# Fitting a minibinder to phosphoribosyl-AMP cyclohydrolase

How do you grip a surface made largely of loops, where charges, hydroxyls and backbone groups sit among aromatic rings? Covering a polar group takes away its water, so a binder has to offer something in return. That is the problem this site on phosphoribosyl-AMP cyclohydrolase from Haloquadratum walsbyi poses for a 92-residue helical minibinder.

Target sequence: MTDDAVTGSQDDAEIEIRFNSDGLVPAIAQDADSGEVLMLAYVSPTALKRTRETGQAHYYSRSREELWKKGETSGHTQHIREIRADCDADTILYLVEQTGGACHTGHQSCFYRTLDGTEVTERVFDPETVYE

Starting binder: GPPPTPAELADNRQLLQEDFIEFYDLAPDVEYLLKEGPFTPEVQALMDKKVREMYEFLEEMARLVQLLPDRAEDFEMARRVSAKLARRVAAR

Modelled complex:
């Protein structure tokens, strides 16, 4: 009975996210179609609220100390399919439709290398030449 | 000052990664505006702002890379991207 709230119940069954002492929670972005883990960044309560309201992934920039919407001008956005919490609600998962690459190296994902340095995905653009 | 603890170094590494992600979210914004944006003072101001933000990220990245020399090549690439975009914005 209580577990059917996943699909949009507005009752008290909503999971309470446990933000850390800086008021942030780590968020993993995962491509909803391929299952590829794309990136990790931090989310504030405001960023989470905006993400839920707009359906577009928002993060908190620790360096700029402000809300950040990925792809706002370029259109390289992360459209939310689903938001999940981990078992103790201190990490969130954004299941997204990602437009463009998520990583600065030109790869779809920031997790493109094994620990021994072997690249396991291909670049989708060349960061050296794309801005010429 | 004392050297960073392993936990502090790991957080600095994650912070640097976040800076790269944000920097490379700005670069396509500038590229889009250069290619598709109308020639108006408002679009010029927006491009100028985004280029300044890219350089602000580069300043922090430069400090972090001193602690994380394995990321130096990535940082140098970001510097070159910024310079290319800054020149194109200035030439517009």

All structures and effects on binding here are computed by a structure prediction model, not measured. Each design alters the incumbent, the best binder so far, and its swaps carry forward only if it wins.

## Phe20 to Leu, Asp25 to Leu, Asp29 to Asn

Do these swaps favor or disfavor complex formation? They strongly disfavor it in the prediction, which finds no reliable pose. Leucine cannot replace Asp25's salt bridge to target Lys70 or its hydrogen bond to the target's Gly71 backbone, a plausible cause among these first-helix changes.

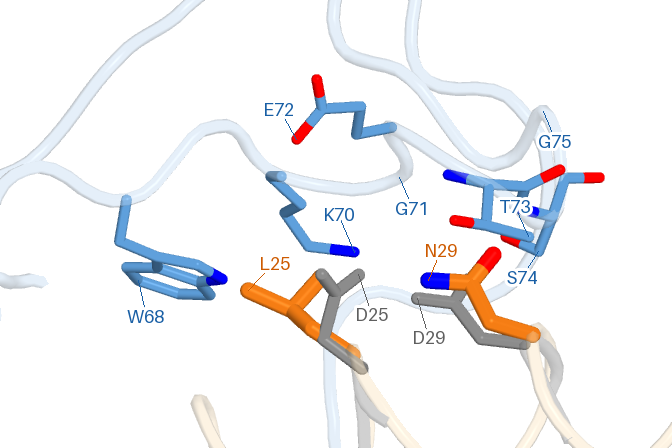
Asp25 to Leu and Asp29 to Asn on the earlier pose, with old side chains gray, new ones orange, and target residues, including Lys70 and Ser74, blue. Here and below, any dashes link polar atoms that lie close in one sampled model; the text follows the consensus of the predictions, so the two can differ.

## Pro28 to Ile, Asp29 to Ser

Would this design bind better or worse than the incumbent? Worse, the model predicts. Position 28 trades target His76 for Ser74, while position 29's hydrogen bond moves along the target backbone from Ser74 to Thr73. Either shift could be responsible.

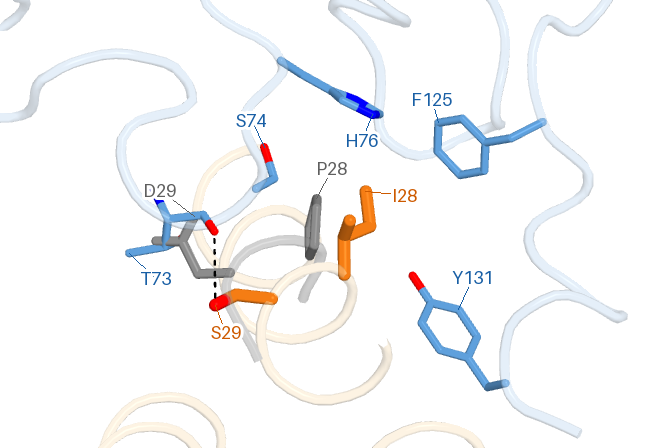
Pro28 to Ile and Asp29 to Ser beside target Thr73, Ser74 and His76.

## Glu18 to Ala, Glu53 to Asp

Would ordering this design get you a better binder? No, a worse one is expected. Ala18 gives up a salt bridge to target Arg62 and packing against Tyr42. Asp53 still pairs with target Arg64, making position 18 the likelier cause.

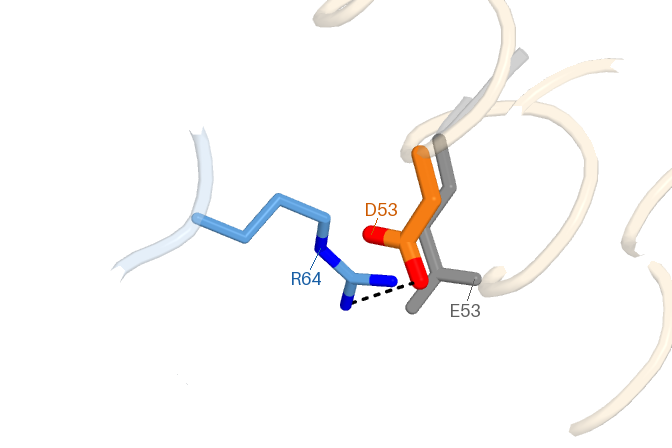
Glu53 to Asp beside target Arg64.

## Asp25 to Arg, Tyr32 to Phe, Arg88 to Ser

Would skipping this design mean missing a better binder? No, predicted binding falls sharply, and the binder's placement becomes uncertain. Arg25 would put a positive charge beside target Lys70, and Ser88 is probably too short for arginine's hydrogen bonds to the target's tail.

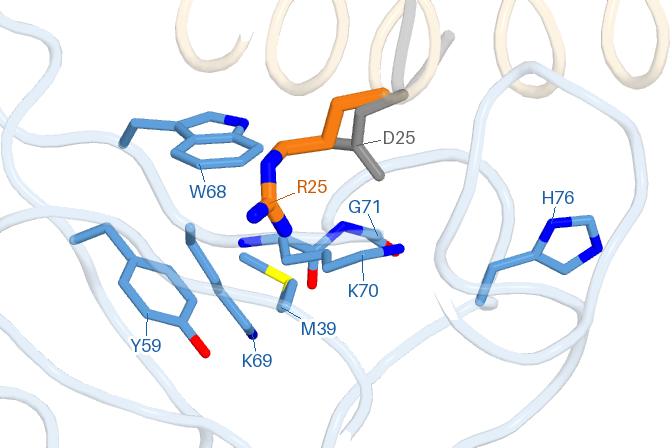
Asp25 to Arg on the earlier pose, near target Trp68 and Lys70.

## Asp25 to Gly, Asp29 to Glu, Tyr32 to Ser

Do these swaps improve, impair or maintain binding? They likely impair it severely, with no dependable complex predicted. Glycine removes the acid facing target Lys70 and may loosen the helix, while serine removes the ring resting on target Ser74.

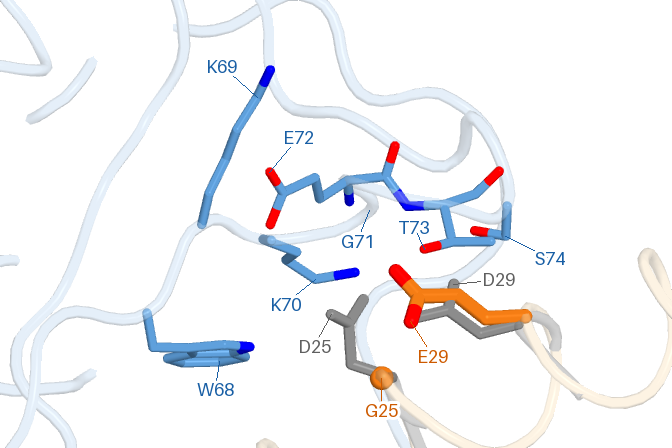
Asp25 to Gly and Asp29 to Glu on the earlier pose, near target Lys70 and Thr73.

## Leu16 to Ala, Pro28 to Glu

Does this pair leave binding better or worse? Better, by prediction, and both swaps carry forward. Pro28 lay against target His76 and Tyr131. Glu28 touches target Ser74 and His76 and hydrogen-bonds to the histidine, which proline's side chain cannot do. That bond may explain the gain, though alanine could help by stabilizing the helix: position 16 has no lasting target contact before or after.

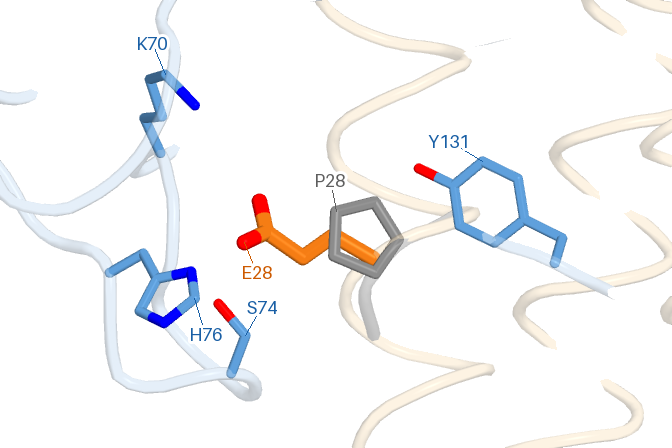
Pro28 to Glu beside target Ser74 and His76.

## Asp29 to Gln, Arg88 to Ser

Is complex formation favored or disfavored here? Heavily disfavored, the model says. Gln29 bonds to target Thr73 instead of the Ser74 backbone, and Ser88 lets go of target Tyr131 and Glu132. Losing backbone hydrogen bonds on separate loops may explain the drop.

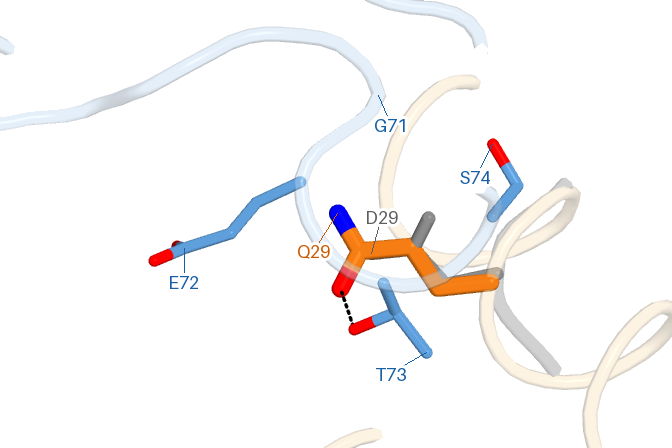
Asp29 to Gln beside target Thr73 and Ser74.

## Glu28 to Ala, Leu33 to Phe, Val81 to Tyr

Would this variant bind better or worse than the incumbent? It is predicted to bind worse. Ala28 loses the hydrogen bond to target His76. Phe33 stays on target Thr73 and Tyr81 adds contact with target Val130, apparently without compensating.

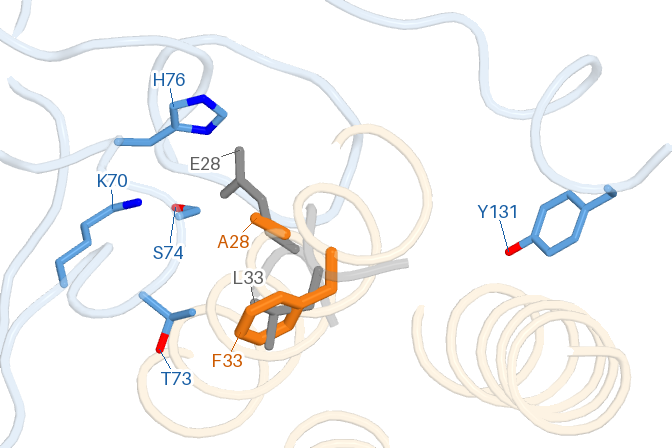
Glu28 to Ala and Leu33 to Phe near target Thr73 and His76.

## Glu28 to Pro, Glu31 to Leu, Met77 to Phe

Would ordering this combination deliver a better binder? No, computed binding is much worse. Proline only grazes target His76, and position 31 slides from target Tyr131 to Val130. Phe77 keeps methionine's partners, so suspicion falls mainly on the first helix.

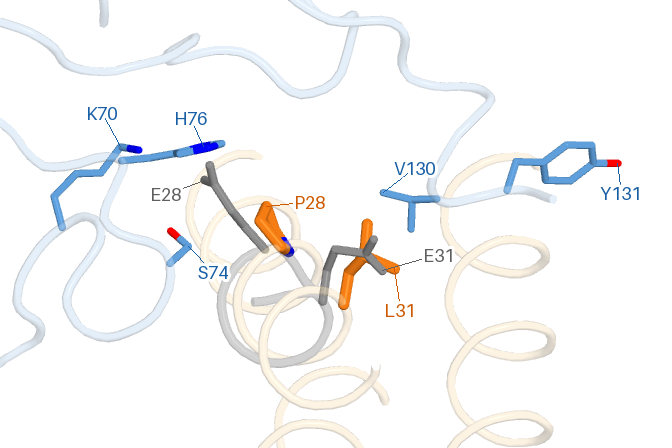
Glu28 to Pro and Glu31 to Leu near target His76, Val130 and Tyr131.

## Glu22 to Arg, Tyr32 to Trp, Glu53 to Asn

Would leaving this one out cost you a better binder? No, modelled binding declines steeply. Arg22 finds a salt bridge to target Glu66 but surrenders the hydrogen bond to target Ser61. Asn53 loses the charge pairing with target Arg64, while Trp32 keeps tyrosine's contacts.

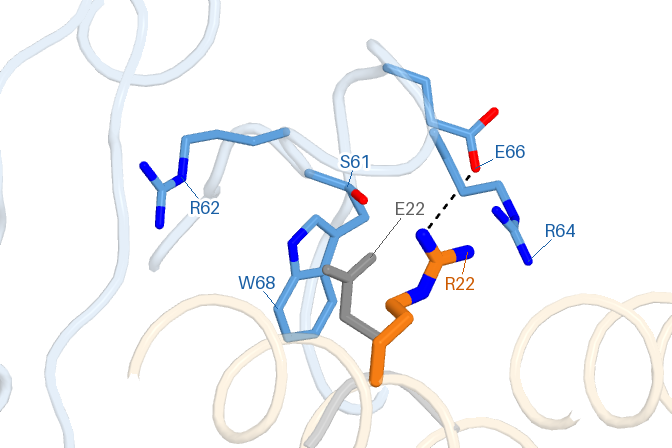
Glu22 to Arg among target Ser61, Glu66 and Trp68.

## Phe20 to Thr, Leu33 to His, Arg88 to Met

Is binding improved, impaired or maintained? Impaired, according to the prediction. Thr20 still meets target His104, but His33 only brushes target Thr73. Met88 lacks arginine's hydrogen-bond donors and loses hold of the target's tail.

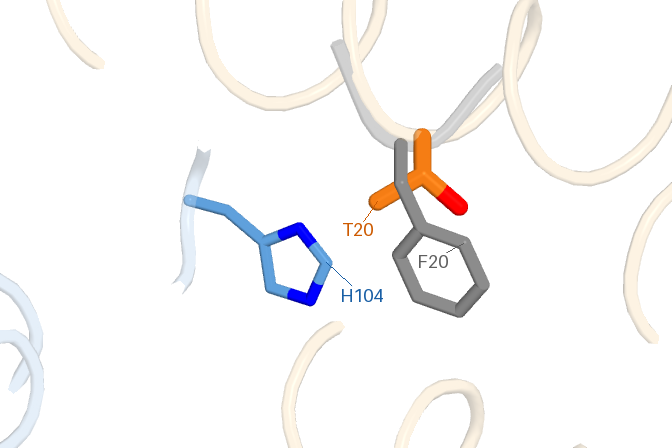
Phe20 to Thr beside target His104.

## Glu31 to Leu, Glu53 to Ile, Lys84 to Ile

Do these swaps leave binding better or worse? Predicted binding is better, and all three join the incumbent. On the third helix, Ile84 trades lysine's polar bonds for packing across target Pro127, Glu128, Tyr131 and Glu132, while binder Arg87 takes over the salt bridge to Glu132. Leu31 keeps contact with target Tyr131, offering its ring a greasier neighbor.

On the second helix, Ile53 still leans on target Arg64, shedding both a salt bridge and a likely repulsion from target Glu66. Nonpolar packing plausibly pays here, but no swap can be credited alone.

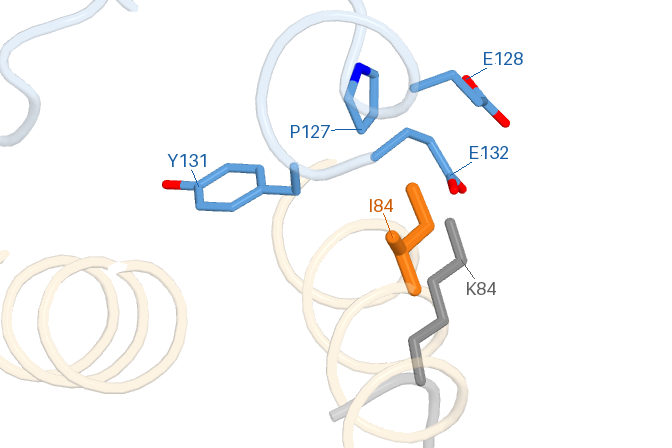
Lys84 to Ile among target Pro127, Glu128, Tyr131 and Glu132.

## Glu28 to Asp, Ser82 to Thr, Ile84 to Lys

Do these changes favor or disfavor the complex? They are predicted to disfavor it. Asp28 still hydrogen-bonds to target His76, and position 82 stays off the interface. Lys84 loses isoleucine's packing on target Pro127 and Tyr131, suggesting that this patch prefers a hydrophobic partner.

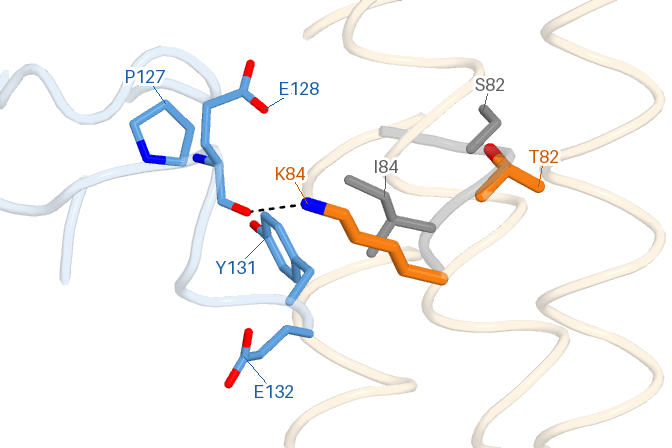
Ile84 to Lys and Ser82 to Thr with target Pro127 and Tyr131.

## Glu18 to Asp, Tyr32 to Glu

Would this pair bind better or worse than the incumbent? Far worse, in the model. The shorter Asp18 keeps the salt bridge to target Arg62 but loses packing on Ala41 and Tyr42, while Glu32 loses contact with target Thr73. Reach and shape seem to matter alongside charge.

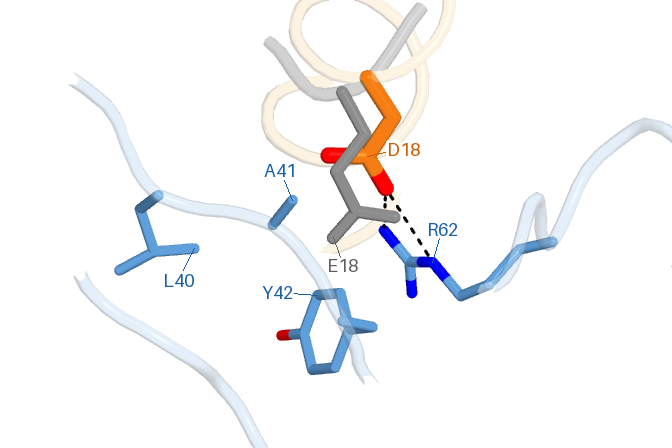
Glu18 to Asp near target Ala41, Tyr42 and Arg62.

## Ile21 to Ser, Asp29 to His, Lys50 to Leu

Would this be a better binder to order? No, it is predicted to be much worse, with no trustworthy pose. Serine removes the hydrophobic bulk lying against target Met39 and Trp68. The other swaps replace side chains that hydrogen-bond to target Thr73 and Ser74, so the causes cannot be separated.

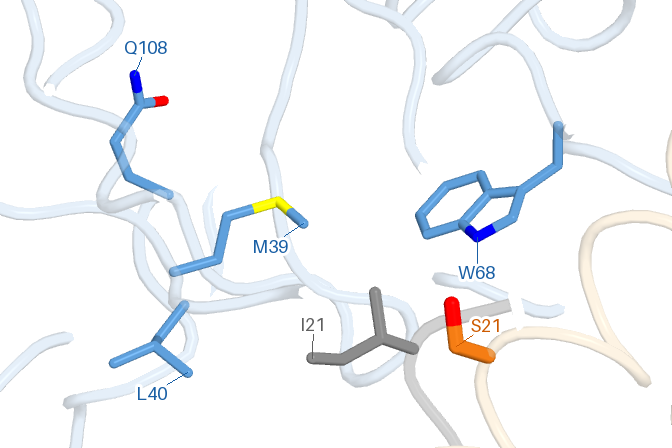
Ile21 to Ser near target Met39 and Trp68.

## Glu28 to Leu, Lys50 to Ala

Would dropping this design mean overlooking a better binder? No, expected binding is far weaker. Leu28 touches target His76 but cannot hydrogen-bond to it, and Ala50 loses lysine's bond and packing with target Thr73. This loop appears to want polar partners.

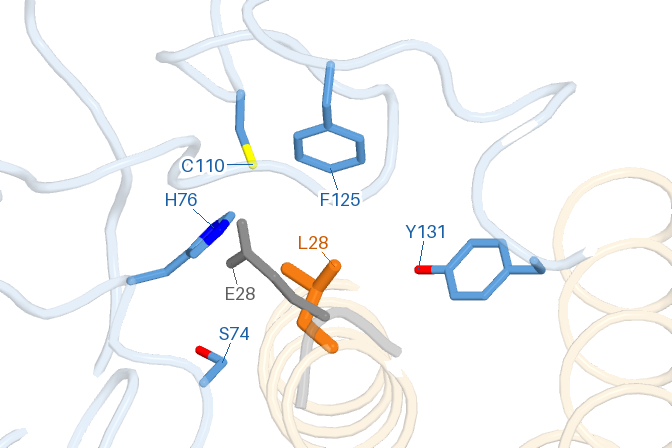
Glu28 to Leu near target Ser74 and His76.

## What this target wants

The best design combines Leu16 to Ala, Pro28 to Glu, Glu31 to Leu, Glu53 to Ile and Lys84 to Ile. It is predicted to bind far better than the start, through a confidently modelled interface.

Final binder: GPPPTPAELADNRQLAQEDFIEFYDLAEDVLYLLKEGPFTPEVQALMDKKVRIMYEFLEEMARLVQLLPDRAEDFEMARRVSAILARRVAAR

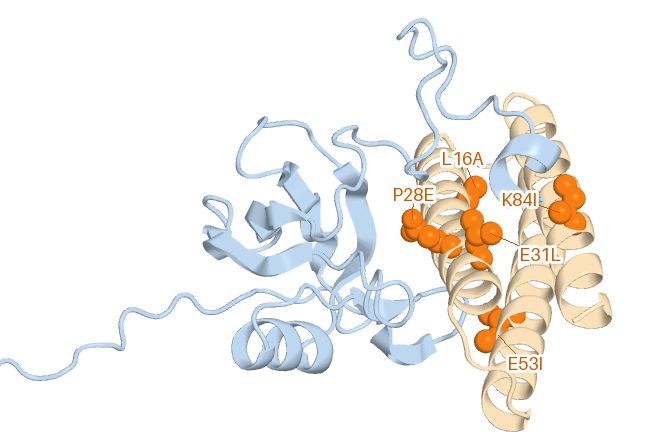
The final complex, with the target pale blue, the binder pale orange and the changed side chains as orange spheres.

The predictions favor well-placed acids along the binder's first helix: Glu18 for target Arg62, Glu22 for Ser61, Asp25 for Lys70, Glu28 for His76 and Asp29 for the Ser74 backbone. Binder Lys50 and Arg88 supply long hydrogen-bond donors for target Thr73 and the tail's backbone, respectively.

They also favor hydrophobic side chains where the target offers a surface to lean on: binder Ile21 against target Met39 and Trp68, Ile53 against Arg64, and binder Leu31 and Ile84 around target Tyr131.

Because swaps always come in groups, each preference is an inference. With that caution, the predictions argue against replacing the binder's Asp25 or Asp29, shortening Glu18, shrinking Ile21, or removing the hydrogen-bonding groups at positions 28, 50 and 88.